Designing a nanobody against an Smr/MutS family protein

The target is an Smr/MutS family protein from Bacteria candidate phyla.

Target sequence: MSRLKLDLHPIFNQGKSISQELGHVINEAIEKKIKLVEIIPGKGSGQLRRKVIKFLDQPHIKSKYHRIEIDEKNHGRIFVHFKF

Starting nanobody, numbered sequentially along the chain: QVQLVESGGGLVQAGGSLRLSCAASGSVSSMATMGWYRQAPGKQRELVAAILFNLPPVYADSVKGRFTLSRDNAKNTVYLQMNSLKPEDTAVYYCNVFDDDEYWGQGTQVTVSS

In silico complex, binder last:
């Protein structure tokens, strides 16, 4: 089963908008009916992870996915599961 | 920095229409989420309608079919067309923009009389 991966560490280091990259990956998952998005915020201070969670918690974003799963042991990875 | 200016609120009789607008000043990315929340006295602020990118807008169940959200990216402006207004739509309506940070407008009062 295919999945999309978004590694935020290089994006943050390049000064790119986190919201823009998250929006793109969510849009791509919906367009291509990909059931799983893996977001890798890195293990640093938790700042990027908190930004990702805040983005995903918006009600209109929440309505587009089924559930999220947070793997605290693997670099704080966040898995977004979709139903189509 | 982003500043939001709402307009279009007011008093209207039940069954009437209002059009809210929210203009964002400053730099807003094309992937910013934009929309409207409302808060009636004694209630929590709730989503009314919001749009992400080119995806179809999301509406609260209570307003589906009556309210239409549109976005003018060239003007960084969102519009909420509110038709068939009911007294329960009475609330302060807040523009919301999320673009790495969250921004709120000052609120515009909508009052629907029976």
């Amino acid at each position: 089963m295919s999945r999309l991966k978004l590694d935020l560490h290089p994006i943050f280091n390049q000064g790119k908008s986190i919201s823009q990259e998250l929006g793109h990956v969510i849009n791509e998952a919906i367009e291509k009916k990909i059931k799983l998005v893996e977001i890798i915020p890195g293990k640093g201070s938790g700042q990027l992870r908190r930004k990702v969670i805040k983005f995903l918690d918006q009600p209109h974003i929440k309505s587009k996915y089924h559930r999220i799963e947070i793997d605290e042991k693997n670099h704080g990875r966040i898995f977004v599961h979709f139903k189509f | 920095q982003v500043q939001l200016v709402e307009s279009g609120g007011g008093l209207v009789q039940a069954g009437g229409s209002l059009r809210l607008s929210c203009a964002a000043s400053g730099s807003v990315s094309s992937m910013a989420t934009m929309g409207w929340y409302r808060q009636a006295p004694g209630k929590q602020r709730e989503l009314v309608a919001a749009i992400l990118f080119n995806l179809p807008p999301v509406y609260a169940d209570s307003v589906k079919g009556r309210f239409t959200l549109s976005r003018d990216n060239a003007k960084n402006t969102v519009y909420l067309q509110m038709n068939s207004l009911k007294p329960e739509d009475t609330a302060v309506y807040y523009c919301n923009v999320f673009d790495d940070d969250e921004y709120w407008g000052q609120g515009t009062q909508v009052t629907v009389s029976s």

The structures and binding effects described here may be plausible, but they are predictions, not measurements.

Round 1 makes A32V in the nanobody's CDR1, where alanine has no steady target contact. Computed binding goes up, and this becomes the running best. Valine packs against target S19, Q20 and F55, probably filling space that alanine leaves empty, although neighbouring binder M31 loses its contacts.

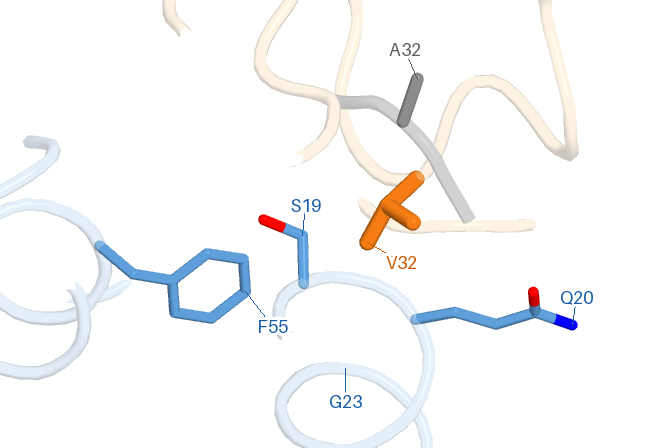
A32V beside target S19, Q20, G23 and F55, with the old side chain gray, the new one orange and the target blue. Each close-up shows one of several predicted models, with close polar atoms joined by dashes; the discussion ignores those that don't recur across predictions.

Round 2 makes I51M in CDR2, where isoleucine only grazes target H60. The predicted gain is large, and the mutation is kept. Methionine also just grazes H60, so its own contacts do not explain the result. The effect may be indirect, since binder T33 now packs against target Q58.

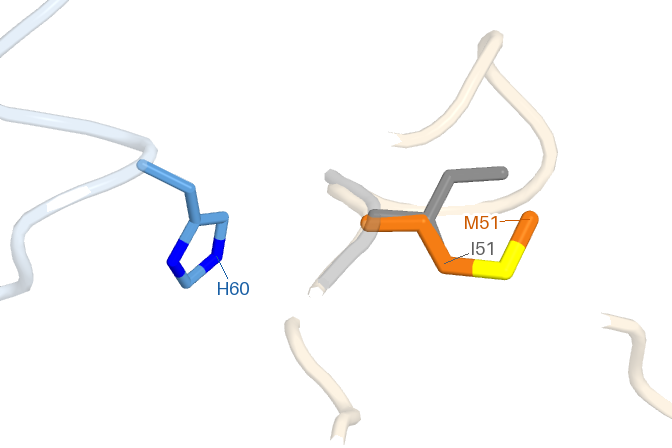
I51M near target H60.

Round 3 pairs F98Q and D99E in CDR3. F98 rests against target K54, F55 and Q58, and D99 makes a backbone hydrogen bond to target S19. Predicted binding is reduced, and both are dropped. Glutamine touches S19 and hydrogen-bonds to Q58 but gives up the ring's packing, while glutamate loses the backbone bond. Either change could be responsible.

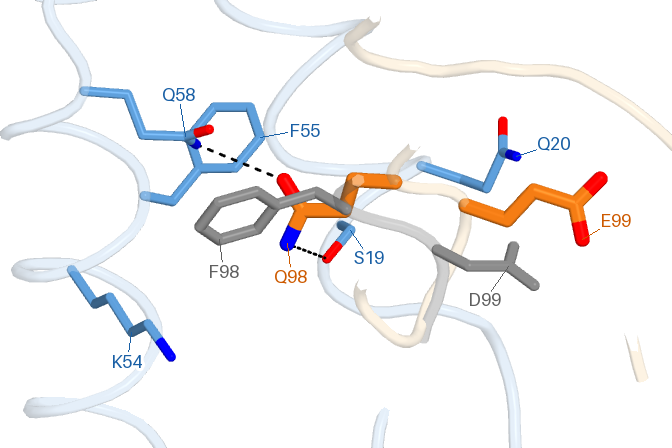
F98Q and D99E with target S19, Q20, K54, F55 and Q58.

Round 4 combines V58N in CDR2 with F98W. Valine lies against target H60, and phenylalanine against target K54, F55 and Q58. The modelled interface improves, and both enter the running best. Asparagine retains H60 and adds a hydrogen bond to target S63. Tryptophan keeps the old packing, reaches target K51 and hydrogen-bonds to Q58. Each seems to add a polar bond without sacrificing packing, so the credit cannot be divided.

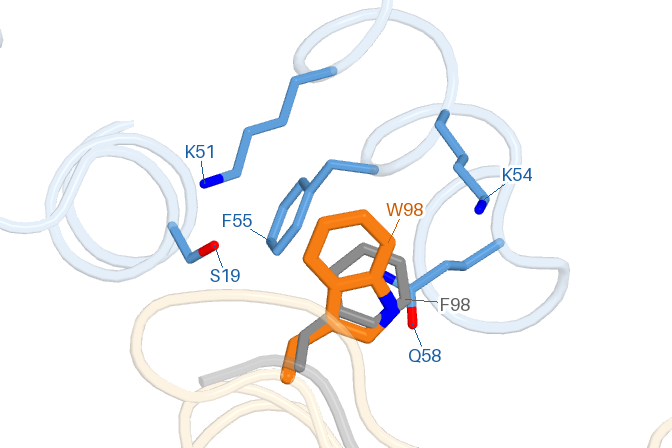
F98W with target S19, K51, K54, F55 and Q58.

Round 5 tries F53W in CDR2 and N96S in CDR3. F53 packs against target G23 and H24, while N96 brushes target Q58. The predicted effect is strongly negative, and neither is kept. The larger ring adds target Q20, but serine has no steady contact, and binder W98 loses its K51 packing and Q58 bond. That disturbance may outweigh the added contact.

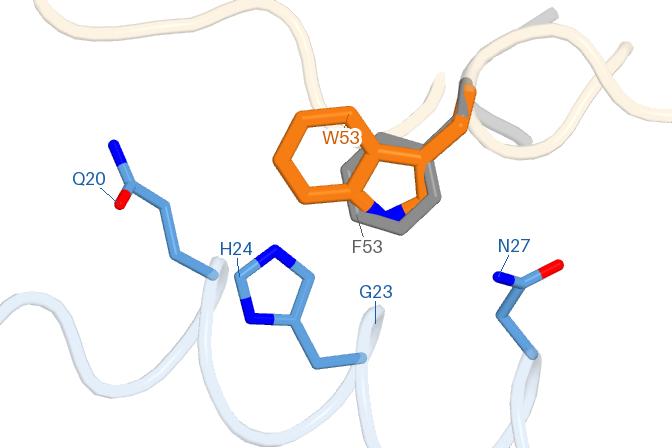
F53W with target Q20, G23, H24 and N27.

Round 6 makes W98R, replacing the ring that spans target K51, K54, F55 and Q58. Computed binding goes down, so tryptophan stays. Arginine retains only the Q58 hydrogen bond, the nanobody shifts, and binder V32 loses its packing. A flexible, positive side chain is probably a poor substitute for a broad ring beside two lysines.

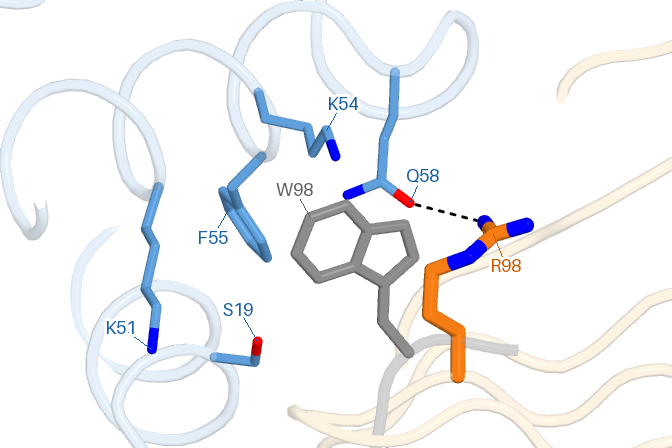
W98R with target S19, K51, K54, F55 and Q58.

Round 7 makes V32N, where valine sits against target S19, Q20 and F55. A large predicted loss follows, and valine stays. Asparagine touches only Q20. It is similar in size but polar, which suggests that this spot beside F55 needs a nonpolar surface.

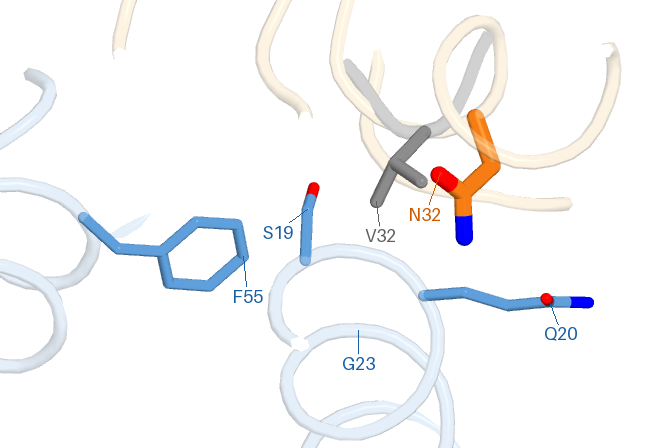
V32N with target S19, Q20, G23 and F55.

Round 8 makes A50V in CDR2, where alanine packs against target H60. The modelled interface deteriorates sharply, and alanine is retained. Valine still touches H60, but binder T33 loses packing against target Q58 and I61. The space is probably already full, so extra bulk displaces nearby contacts.

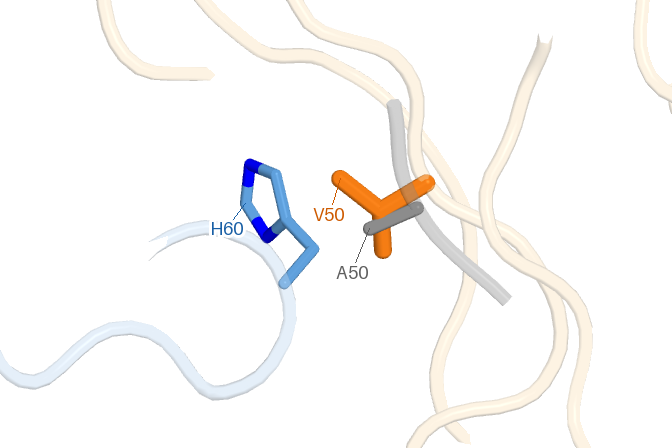
A50V beside target H60.

Round 9 pairs N58R with D100E in CDR3. N58 touches target H60 and hydrogen-bonds to S63, and the D100 backbone bonds to target K51. Predicted binding is reduced, leaving the running best in place. Glutamate keeps its backbone bond and adds contacts with target S17 and S19. Arginine touches H60 and S63 without the hydrogen bond, a possible cause that the pairing leaves unproven.

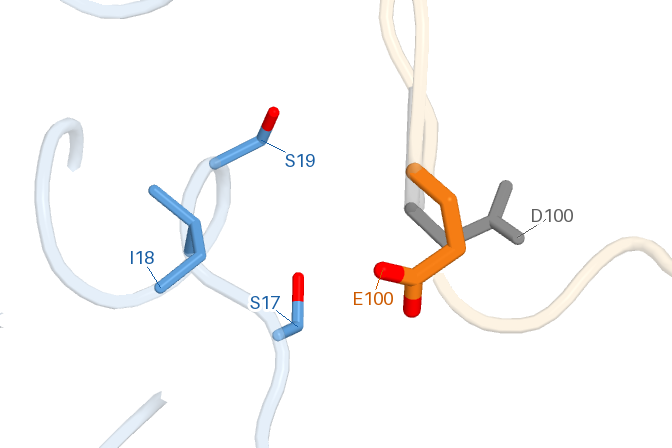
D100E near target S17, I18 and S19.

Round 10 makes D101Q and E102W in CDR3, whose acids form salt bridges with target K51 and K54, respectively. Computed binding falls steeply, and both mutations are discarded. Glutamine has no steady contact, and tryptophan packs against target Q58 instead. Removing both negative charges opposite the lysines is the likely cost.

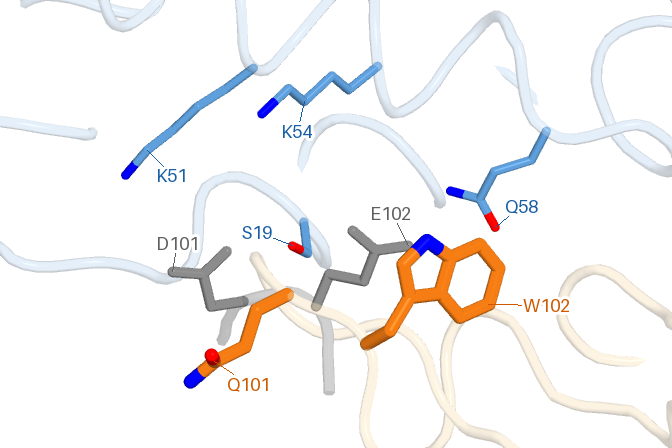
D101Q and E102W with target S19, K51, K54 and Q58.

Round 11 tries L52R and L55I in CDR2. L52 packs against target I61 and K64, whereas L55 scarcely reaches target N27. The predicted loss is large, and neither is kept. The nanobody adopts a different pose, with arginine against target F12 and N13 and isoleucine lacking steady contact. A positive charge may be unwelcome between I61 and K64.

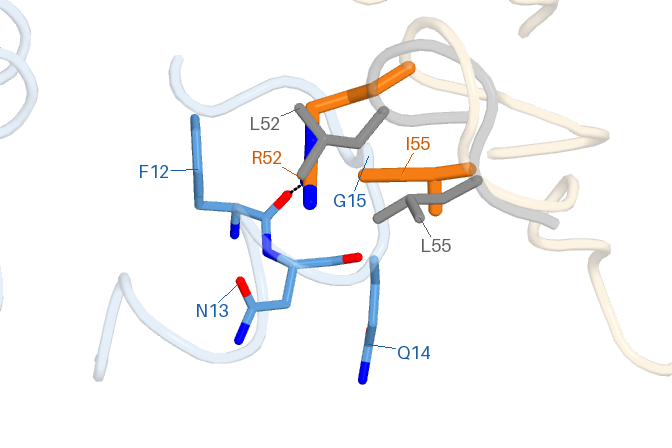
L52R and L55I with target F12, N13, Q14 and G15, the old binder laid onto the new pose.

Round 12 combines T33W in CDR1 with L52Q. T33 touches target F55, Q58, H60 and I61 and hydrogen-bonds to Q58, while L52 meets target I61 and K64. The predicted effect is strongly negative, and both are dropped. No reliable binding position emerges, so new contacts cannot be read. Tryptophan may overcrowd threonine's site, and glutamine may suit I61 poorly.

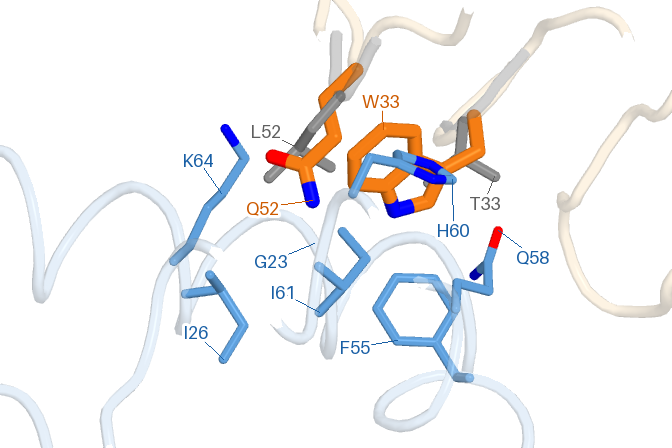
T33W and L52Q laid onto the earlier pose, with target G23, I26, F55, Q58, H60, I61 and K64.

Round 13 makes F53L and W98F. F53 lies on target G23 and H24, and W98 on target K51, K54, F55 and Q58. Predicted binding is greatly reduced, so both original rings stay. Leucine keeps its two partners, but phenylalanine loses K51 and cannot donate the hydrogen bond to Q58. This points toward position 98, though leucine may contribute.

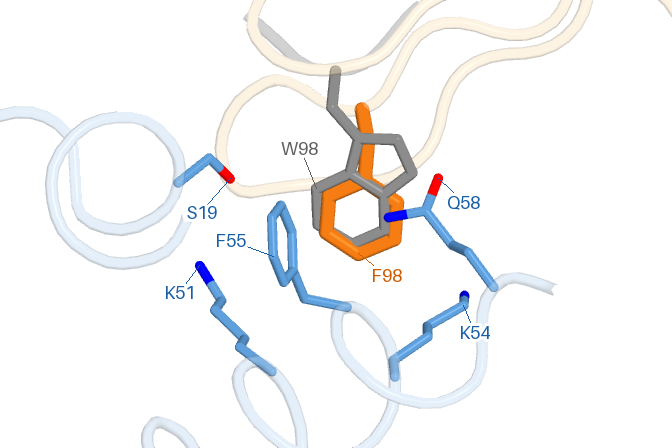
W98F with target S19, K51, K54, F55 and Q58.

Round 14 makes W98Q alone, at the same patch of target K51, K54, F55 and Q58. Computed binding drops sharply, and the mutation is rejected. Glutamine barely reaches Q58, and binder T33 loses much of its packing. The ring appears both to cover this patch and to steady the surrounding interface.

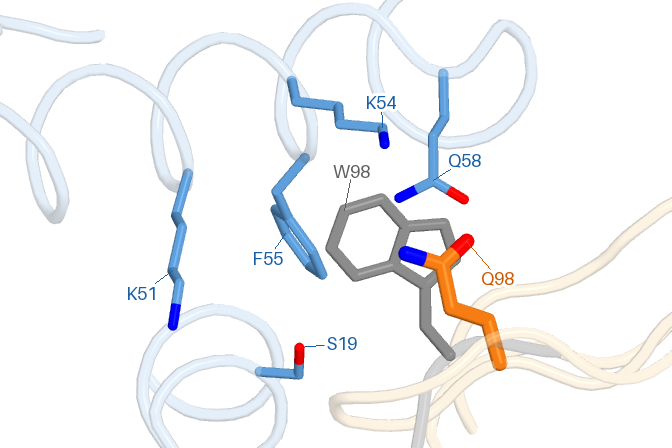
W98Q with target S19, K51, K54, F55 and Q58.

Round 15 pairs L52K with F53L, changing the residues against target I61 and K64 and target G23 and H24, respectively. The predicted loss is large, and the running best stands. The model cannot place this variant with confidence. Every polar replacement of L52 so far accompanies a disrupted pose, suggesting a need for nonpolar packing, although none is tested alone.

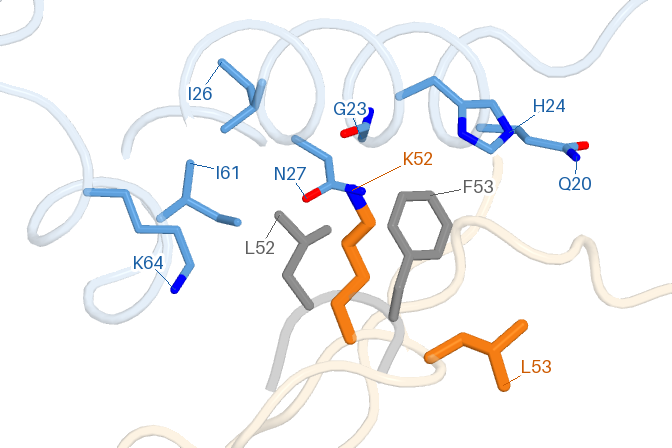
L52K and F53L laid onto the earlier pose, with target Q20, G23, H24, I26, N27, I61 and K64.

Round 16 makes N58P, where asparagine touches target H60 and bonds to S63. The modelled interface deteriorates, and asparagine stays. Proline keeps the H60 contact but cannot make the hydrogen bond. This supports a role for that bond, though proline also constrains the backbone.

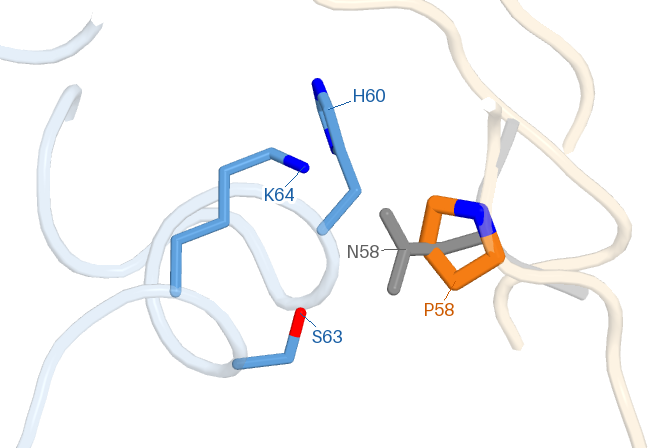
N58P with target H60, S63 and K64.

Round 17 tries T33I and L55V. T33 nestles among target F55, Q58, H60 and I61, while L55 grazes target N27. Computed binding goes down substantially, and neither is kept. Valine likewise grazes N27, but isoleucine holds only F55 and I61. Threonine's small size and its hydroxyl, able to bond to Q58, probably both matter.

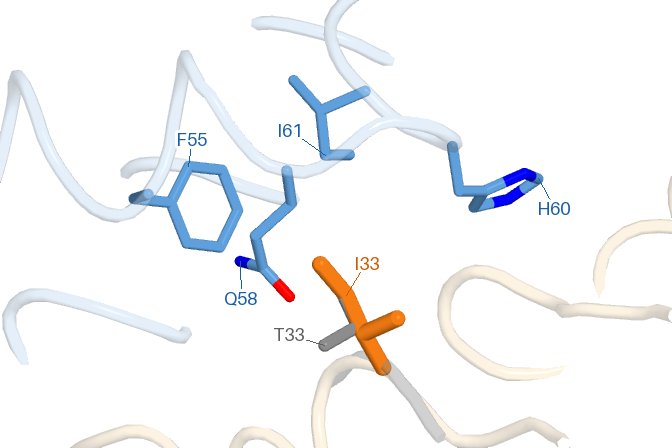
T33I with target F55, Q58, H60 and I61.

Round 18 makes N96F and D99E. N96 hardly touches target Q58, and D99 only skims target S17 and S19. The predicted effect is negative, and both are dropped. Phenylalanine gains target H60 and the glutamate backbone bonds to S19, but binder W98 loses its K51 packing and Q58 bond. As in round 5, a change at position 96 may be unsettling the tryptophan.

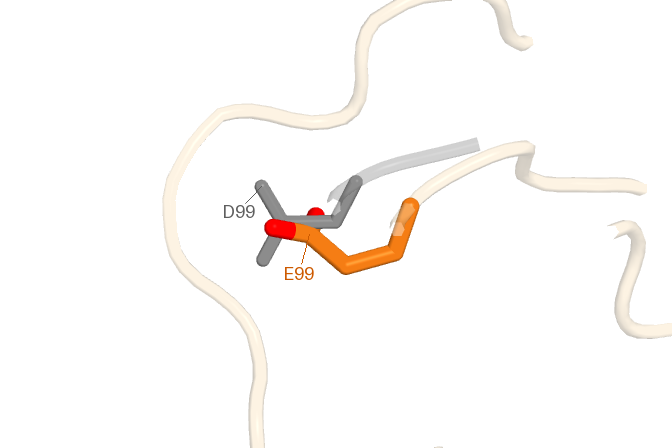
D99E, with no target residue close enough to be drawn.

Round 19 combines N54G and L55T in CDR2. N54 has no steady contact, and L55 grazes target N27. Predicted binding is improved, and both are kept. Threonine packs against and hydrogen-bonds to target K64, which the isoleucine and valine tried here do not. Glycine barely touches N27 but may let the loop settle, as the binder's F53 backbone now bonds to N27. Their contributions cannot be separated.

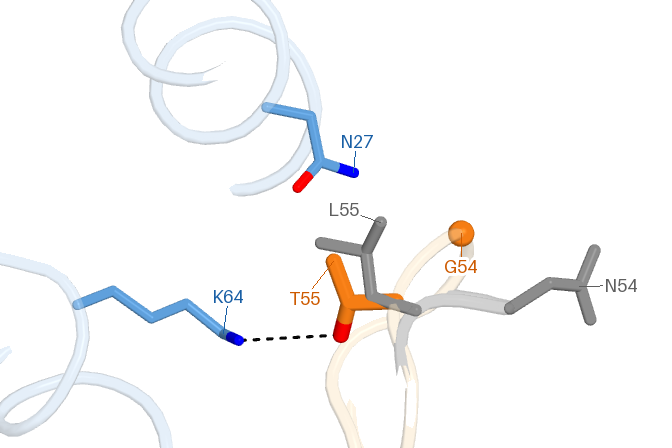
N54G and L55T with target N27 and K64.

This design is the best overall, carrying A32V, I51M, N54G, L55T, V58N and F98W. Its interface is modelled with confidence, and its predicted binding is far better than that of the starting nanobody.

Final sequence: QVQLVESGGGLVQAGGSLRLSCAASGSVSSMVTMGWYRQAPGKQRELVAAMLFGTPPNYADSVKGRFTLSRDNAKNTVYLQMNSLKPEDTAVYYCNVWDDDEYWGQGTQVTVSS

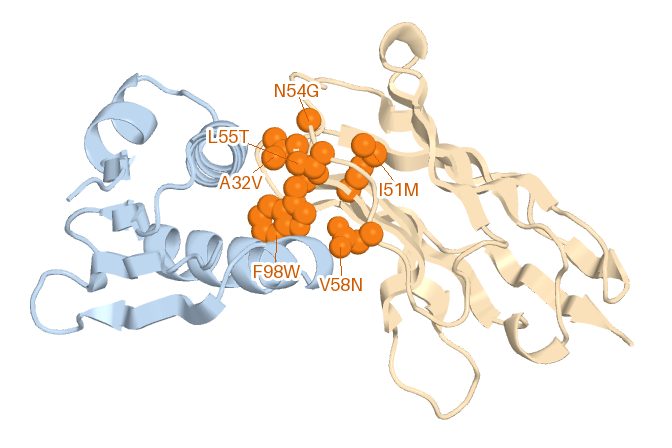
The final complex, with the target pale blue, the binder pale orange and side chains that differ from the start as orange spheres.

Against this largely helical surface, the predictions favor close packing around target F55, Q58, H60 and I61. The binder supplies it with a small nonpolar valine at 32, a compact, hydrogen-bonding threonine at 33, alanine at 50, leucine at 52 and a broad tryptophan at 98. Phenylalanine at 53 covers target G23 and H24, and methionine at 51 is favored for reasons the contacts leave unclear.

Around that core, the predictions favor short polar side chains: asparagine at binder position 58 for target S63, and threonine at 55, alongside glycine at 54, for target K64. They also favor keeping the CDR3 acids near target K51 and K54. They disfavor extra bulk at binder positions 33 and 50, polar replacements at 32 and 52, and loss of the tryptophan at 98, though the evidence at 33 and 52 comes only from paired mutations.